Designing a Minibinder Against a Glutathione-Dependent Peroxiredoxin

The target is a glutathione-dependent peroxiredoxin, possibly one domain of the full protein. Peroxiredoxins are enzymes that use a reactive cysteine to break down peroxides. The binder is a minibinder of 77 residues.

Target sequence: MTIKKNDKMPSGSFTVMVDGQPEALQSNDLFKNNTIALFAVPGAFTPGCSKKHLPGYVANINELKSKDIDKIACIAVNDIFVMDAWAKEYGVNNEIIMLADGNCDYTRKLGLENDSSAFGMGYRSKRYALIARNGIIETLLIDNPGDIELSTAESLLSSLES

Starting design: RLSPMEYKDIIAEKVGSEAVARLVMLAAWFIMESGNKQKDKVLKAARKVLEKEGVSDKATKQVLKVVEGFRKDYVAQ

Three of the binder's helices meet the target, and helix 3 stays clear of it. The centre of the contact is F119 of the target, a phenylalanine in a loop. Around it gather P4 from helix 1 of the binder, M25, L26 and W29 from helix 2, and F70 from helix 4. M5 and K8 in helix 1 lie against the neighbouring target residue A118, and M5 also reaches S117. Further along helix 2, F30 rests on the target's P47, while E33 pairs its backbone with that of G48 and forms a salt bridge with R127. At the far edge, K37 of the binder forms a salt bridge with D147, and Y74 and Q77 lie against P145, with Y74 also covering G146.

No binding was measured here: the structures and the effects described below all come from a structure prediction model.

Each design below is built on the running best, which at first is the starting design.

1. The first design carries two substitutions, M to Q at position 5 and E to P at position 18. M5, in helix 1, packs against S117 and A118 of the target; E18, in helix 2, has no steady contact with it. Predicted affinity for the M5Q, E18P variant stays about the same. Q5 now only grazes S117 and A118, and P18 still touches nothing on the target. Glutamine is more polar than methionine, which probably explains the weaker packing, yet the loss seems to cost little. The starting design remains the running best.

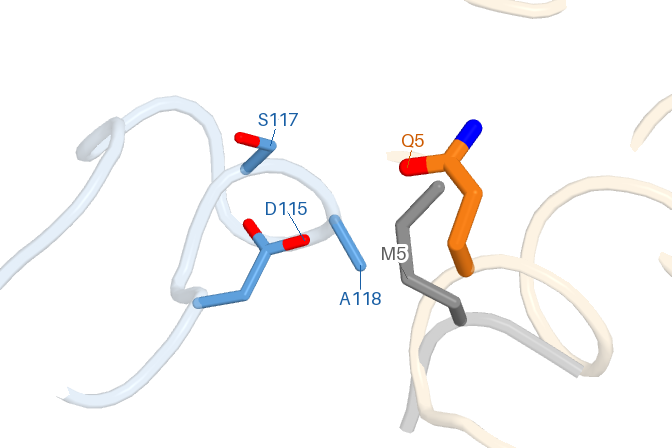
M to Q at position 5, near D115, S117 and A118 of the target, with the old side chain in gray, the new one in orange and the target's residues in blue. The close-ups each come from a single predicted structure, whose polar contacts are dashed; the discussion ignores those that don't recur across predictions.

2. The next design combines M to Y at position 25 with E to N at position 33, both in helix 2. M25 packs against A118 and F119, and E33 holds G48 through its backbone and R127 through a salt bridge. Change: M25Y with E33N. Predicted effect on the binder's hold on the target: much looser. The model no longer places the binder with confidence, so no new contacts can be read. Asparagine has no charge with which to keep the salt bridge to R127, a likely part of the problem, but the two substitutions cannot be separated. The running best is unchanged.

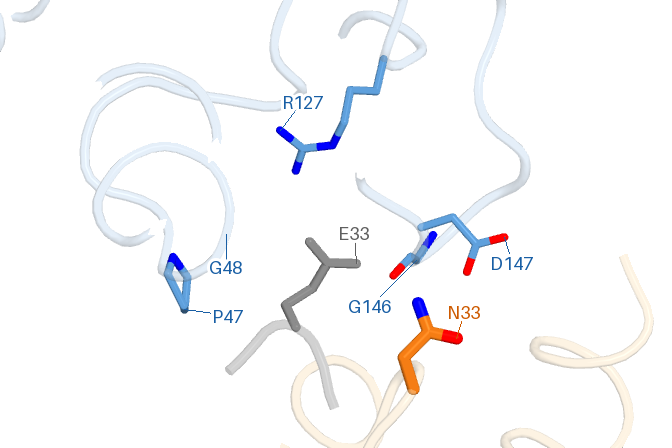
E to N at position 33, laid onto the earlier design's pose, near P47, G48, R127, G146 and D147 of the target.

3. Here F becomes H at position 30 and E becomes D at position 33. F30 packs against P47 of the target; E33 makes the G48 and R127 contacts already described. For the F30H, E33D variant, the predicted strength of binding grows. H30 still packs against P47. D33 keeps the salt bridge with R127, and its side chain now hydrogen-bonds to the backbone of G48. Aspartate is shorter than glutamate but carries the same negative charge, which may be why it can serve both partners. This design becomes the running best, with H30 and D33 carried forward.

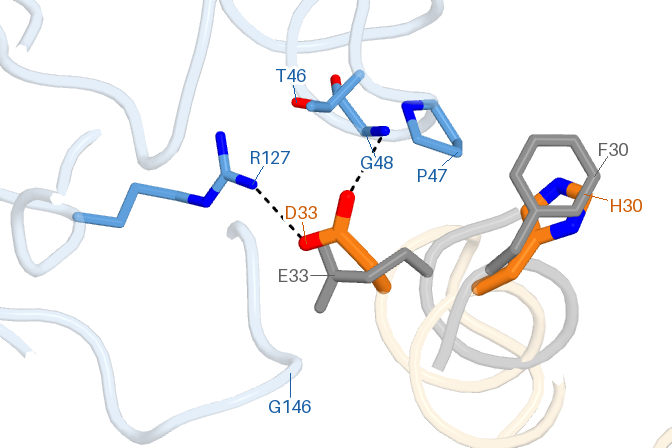
F to H at position 30 and E to D at position 33, near T46, P47, G48, R127 and G146 of the target.

4. This design pairs M to F at position 25 with Y to A at position 74. M25 packs against A118 and F119. Y74, in helix 4, packs against P145 and G146, and its side chain hydrogen-bonds to the backbone of G146. The predicted binding call for M25F with Y74A against the target is a large loss. Again the model finds no placement it trusts. Alanine is too small to replace the tyrosine ring, which may contribute, though the change at position 25 may matter as much. The running best stays as it was.

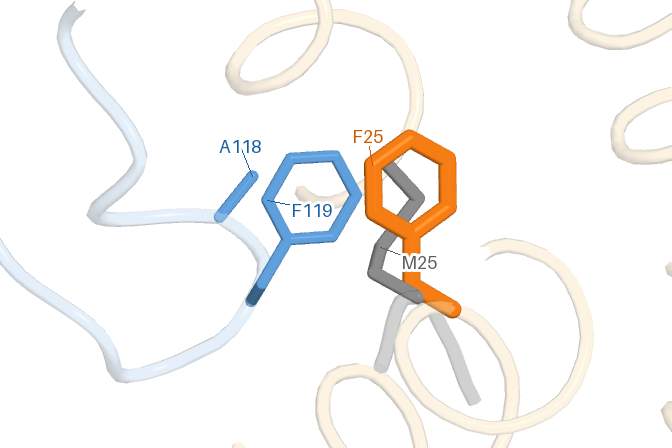
M to F at position 25, near A118 and F119 of the target.

5. A single substitution follows, K to I at position 8 in helix 1. K8 packs against A118 of the target. With K8I in place, predicted binding falls sharply. The pose is too uncertain to show what I8 touches. Since nothing else changed, the loss belongs to this position. Isoleucine is shorter than lysine and has no charge, and either difference could be responsible. K8 is kept in the running best.

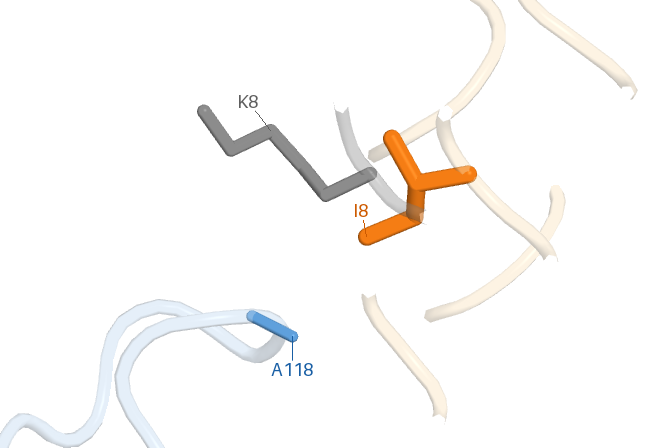
K to I at position 8, near A118 of the target.

6. Two substitutions in helix 2 come next, M to E at position 25 and S to Y at position 34. M25 packs against A118 and F119, while S34 only brushes P47. Predicted affinity for the M25E, S34Y variant goes down sharply. Once more the binder has no reliable placement. A charged glutamate is a poor match for the nonpolar surface of A118 and F119, and that may be the cause, but the much larger side chain at position 34 is not cleared of blame. The running best does not change.

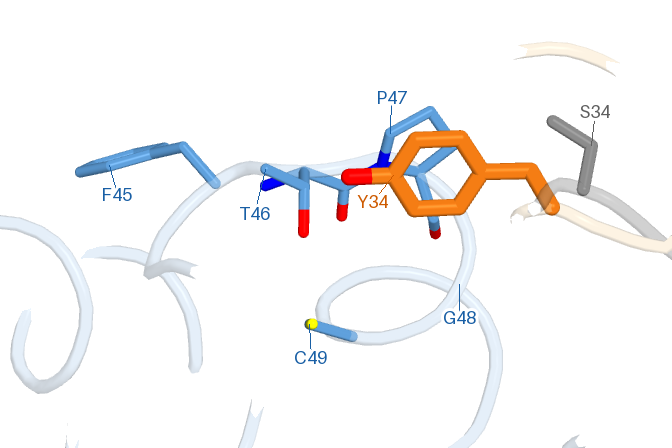
S to Y at position 34, laid onto the earlier design's pose, near F45, T46, P47, G48 and C49 of the target.

7. This design changes only position 5, from M to L. M5 packs against S117 and A118 of the target. Change: M5L. Predicted effect on the binder's hold on the target: neither tighter nor looser, to within a small margin. L5 keeps its packing on A118 but loses S117. Both side chains are nonpolar and similar in size, which fits the small effect. The running best keeps M5.

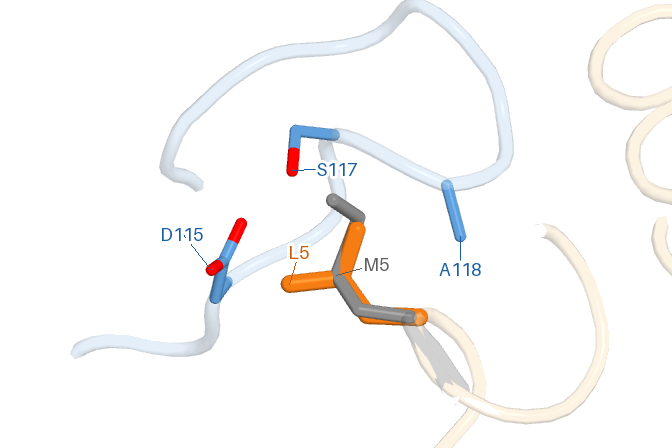
M to L at position 5, near D115, S117 and A118 of the target.

8. M to L at position 5 returns, joined by H to F at position 30, which restores the starting residue there. M5 packs against S117 and A118, and H30 against P47. For the M5L, H30F variant, the predicted strength of binding persists, nearly unchanged. L5 packs against A118, F30 packs against P47, and D33 now also touches P47. Either ring at position 30 can cover the proline. This suggests that E33D accounts for more of the earlier gain than F30H does, although L5 is also present here. The running best keeps M5 and H30.

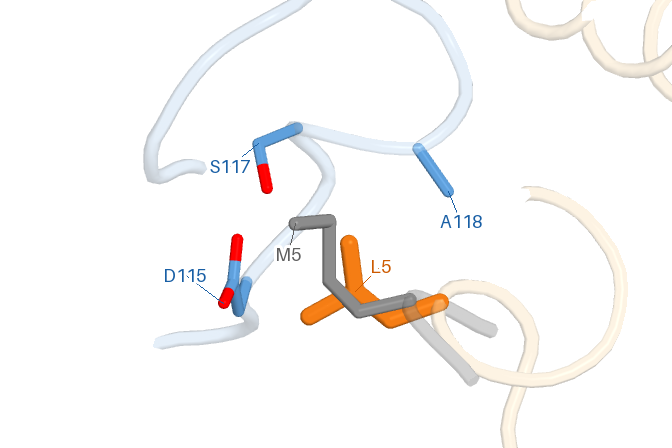
M to L at position 5, in the design that also carries H30F, near D115, S117 and A118 of the target.

9. Here W becomes V at position 29, in the middle of helix 2. W29 packs against four target residues: T46, P47, F119 and M121. The predicted binding call for W29V against the target is a loss. V29 reaches only F119. Other contacts go too: M5 no longer packs against A118, and D33 loses both its side-chain bond to the G48 backbone and its salt bridge with R127. Valine is far smaller than tryptophan and probably leaves space that lets the binder shift. W29 stays in the running best.

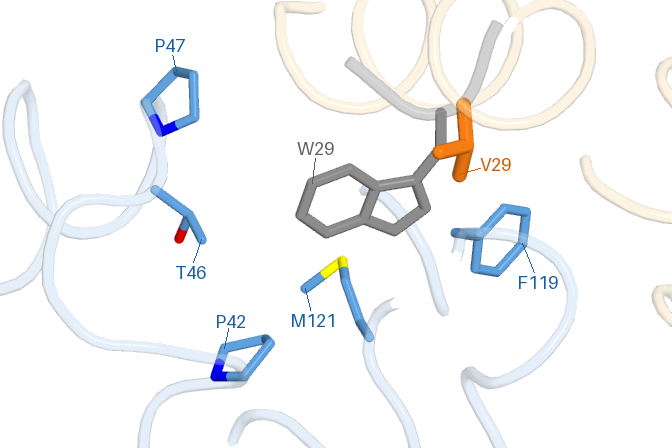
W to V at position 29, near P42, T46, P47, F119 and M121 of the target.

10. This design carries R to F at position 22 and Y to R at position 74. R22, in helix 2, only skims S117, A118, F119 and G120; Y74 packs against P145 and G146 and bonds to the G146 backbone. With R22F and Y74R in place, predicted binding falls. F22 gains packing on A118, but R74 keeps only P145, and elsewhere K8 loses A118 and L26 loses F119. Arginine lacks the aromatic ring of tyrosine, a plausible source of trouble, but the pair was not split. The running best holds.

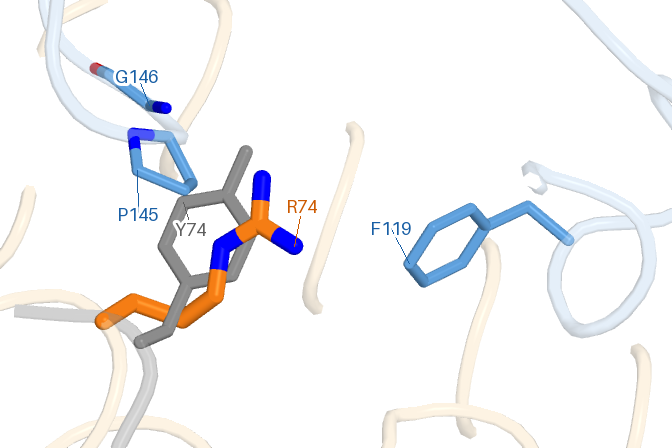
Y to R at position 74, near F119, P145 and G146 of the target.

11. The substitutions are P to K at position 4 and Q to D at position 77, near the two ends of the chain. P4 packs against F119. Q77 packs against N144 and P145, and its backbone hydrogen-bonds to N144. Predicted affinity for the P4K, Q77D variant goes down. K4 still packs against F119 and adds hydrogen bonds to N114 and to the backbone of D115, while D77 retains only P145. The new bonds evidently do not make up for the rest, and the contacts do not settle which substitution is at fault. The running best keeps P4 and Q77.

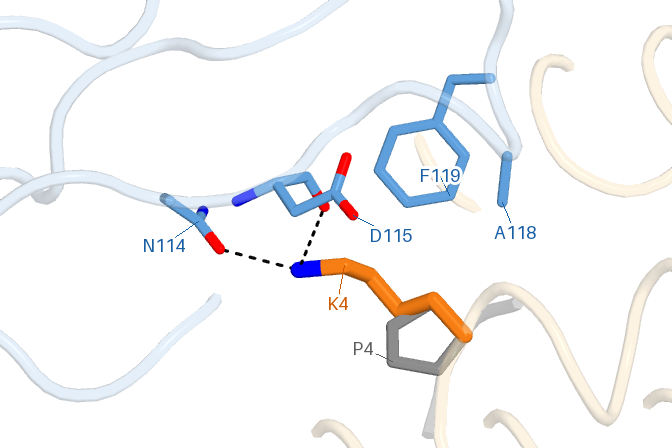
P to K at position 4, near N114, D115, A118 and F119 of the target.

12. A single substitution takes Y to F at position 74. Y74 packs against P145 and G146, and its side chain bonds to the G146 backbone. Change: Y74F. Predicted effect on the binder's hold on the target: neither tighter nor looser, or very nearly so. F74 packs against the same two residues without the hydrogen bond. The two side chains differ only by a hydroxyl group, so the ring probably does most of the work here. The running best keeps Y74.

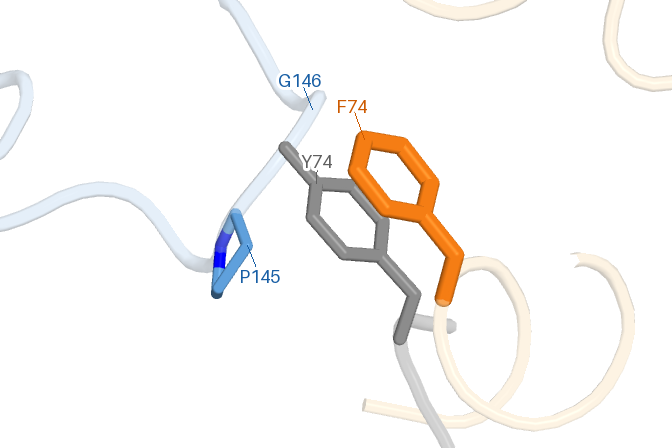
Y to F at position 74, near P145 and G146 of the target.

13. This design has M to F at position 5 and F to N at position 70. M5 packs against S117 and A118; F70, in helix 4, packs against F119. For the M5F, F70N variant, the predicted strength of binding shrinks greatly. F5 packs against D115, S117 and A118, but N70 has no steady contact. Y74 loses P145 and G146, and V75 touches G146 instead. Asparagine is polar and lacks an aromatic ring, so it is a poor stand-in beside F119, and it is the likelier culprit, though not proven. The running best is unaltered.

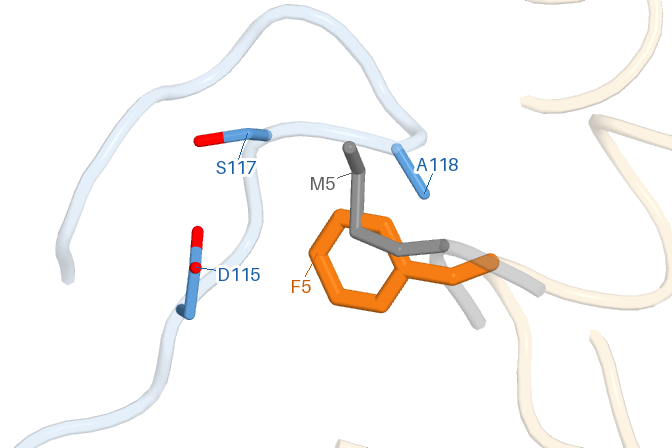
M to F at position 5, near D115, S117 and A118 of the target.

14. Position 22 changes alone, from R to I. R22 merely skims S117, A118, F119 and G120. The predicted binding call for R22I against the target is a gain. I22 now packs against F119. A nonpolar side chain suits a nonpolar neighbour better than a charged one, which probably explains the improvement. I22 joins H30 and D33 in the new running best.

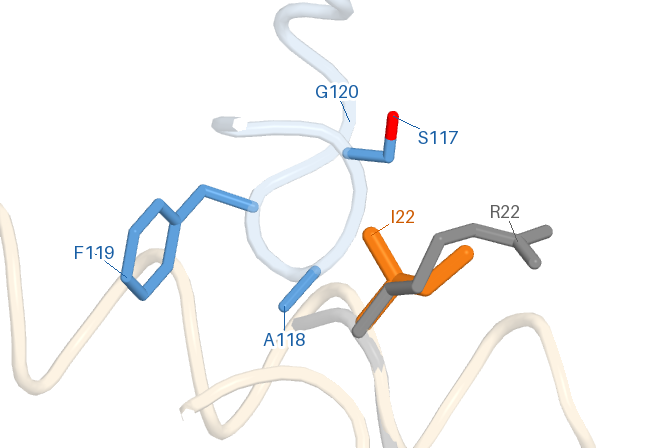
R to I at position 22, near S117, A118, F119 and G120 of the target.

15. Three substitutions arrive together: M to Q at position 5, L to Q at position 23 and E to H at position 53. M5 packs against S117 and A118. L23, in helix 2, and E53, in helix 3, have no steady contact with the target. With M5Q, L23Q and E53H in place, predicted binding rises. Q5 packs against A118 and its side chain hydrogen-bonds to the backbone of D115; Q23 and H53 still touch nothing on the target. The new polar bond may help, but the gain cannot be assigned to any one of the three. All are carried forward in the new running best.

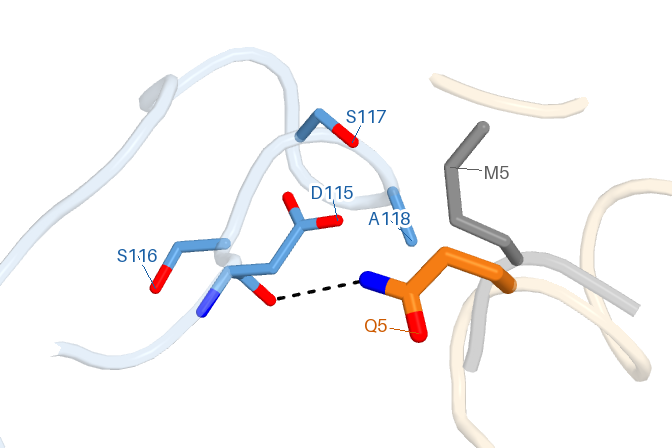
M to Q at position 5, near D115, S116, S117 and A118 of the target.

16. The next design carries P to V at position 4, F to N at position 70 and Y to P at position 74. P4 and F70 both pack against F119, and Y74 packs against G146. Predicted affinity for the P4V, F70N, Y74P variant goes down sharply. V4 packs against A118 and F119, but N70 and P74 make no steady contact. Two aromatic side chains are gone from helix 4, which probably strips that edge of its grip, though their shares remain unknown. The running best keeps P4, F70 and Y74.

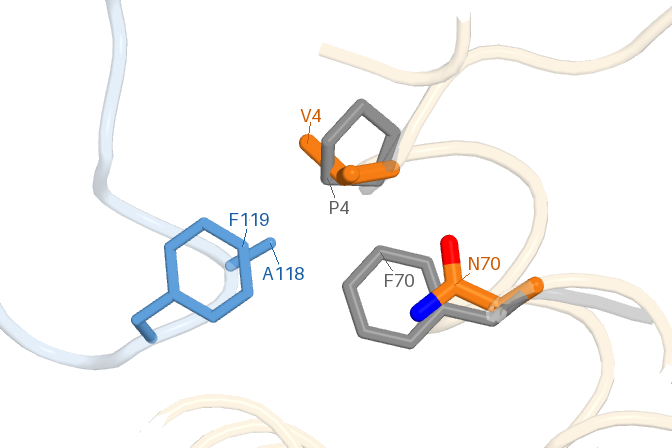
P to V at position 4 and F to N at position 70, near A118 and F119 of the target.

17. Here I becomes V at position 11 in helix 1, and E becomes P at position 18 in helix 2. Neither old residue has a steady contact with the target. Change: I11V with E18P. Predicted effect on the binder's hold on the target: neither tighter nor looser, give or take a little. V11 and P18 also stay clear of the target, while the side chain of K37 gains a hydrogen bond to the G146 backbone. The small effect fits two positions away from the interface. The running best keeps I11 and E18.

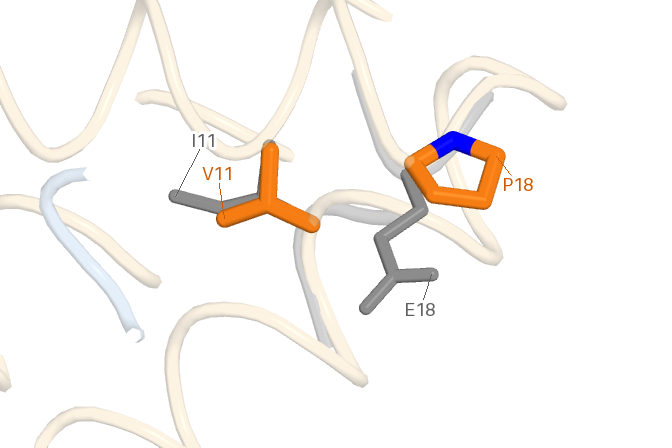
I to V at position 11 and E to P at position 18, with no target residue close enough to be drawn.

18. The last design changes two neighbours in the loop after helix 2, N to D at position 36 and K to G at position 37. N36 has no steady contact, and K37 now only grazes G146. For the N36D, K37G variant, the predicted strength of binding grows. Neither new residue touches the target, and Q77 loses its packing on P145. The contacts therefore do not explain the gain, and the two substitutions were not tested apart. Both are carried forward.

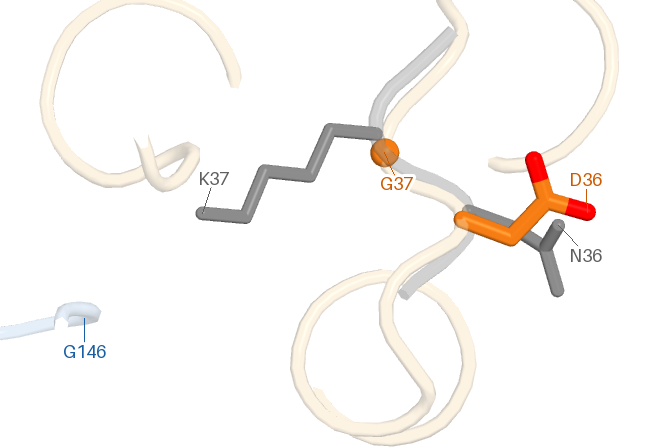
N to D at position 36 and K to G at position 37, near G146 of the target.

This last design is the overall best, and it is predicted to bind far better than the starting design. It differs from the start by M5Q, R22I, L23Q, F30H, E33D, N36D, K37G and E53H.

Final design: RLSPQEYKDIIAEKVGSEAVAIQVMLAAWHIMDSGDGQKDKVLKAARKVLEKHGVSDKATKQVLKVVEGFRKDYVAQ

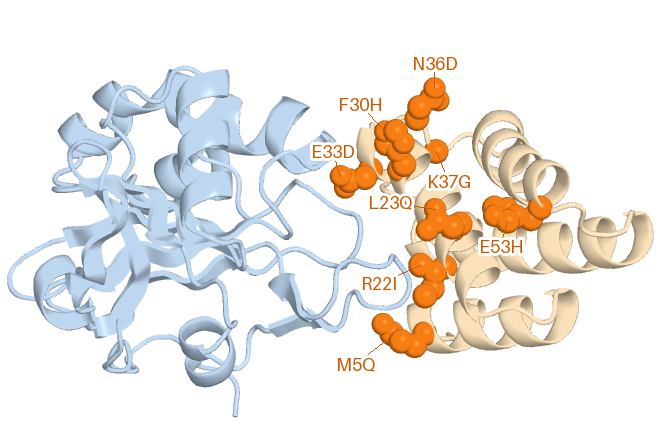
The whole final complex, with the target in pale blue, the binder in pale orange and the side chains that differ from the start shown as orange spheres.

What this target wants from a binder, as far as the predictions show, is a nonpolar cluster around F119 with a few well-placed polar contacts at its rim. In the final model P4, I22, M25, L26, W29 and F70 all pack against F119. Position 29 favors a large aromatic side chain, since valine alone weakens the predicted hold. Position 22 favors isoleucine over arginine. Position 25 favors methionine: tyrosine, phenylalanine and glutamate all came with large predicted losses, though always beside another substitution. Position 70 favors phenylalanine, as both designs with asparagine there fared far worse, again in company. Proline remains the safe choice at position 4, on similarly mixed evidence.

At the rim, position 33 favors a short acid that can reach both R127 and the G48 backbone. Position 8 favors lysine over isoleucine, a clear result from a single change. Position 74 favors an aromatic ring against P145, with or without its hydroxyl; alanine, arginine and proline appeared only in designs that lost ground. Position 5 is more forgiving, accepting methionine, leucine or glutamine, and position 30 seems to accept either histidine or phenylalanine against P47.

The predictions advise against shrinking the large side chains that face F119, placing charge against that nonpolar surface, or removing the acid that meets R127. They also advise modesty: the gain from the loop at positions 36 and 37 has no visible cause in the contacts, and substitutions made together should be tested apart before any one of them is trusted.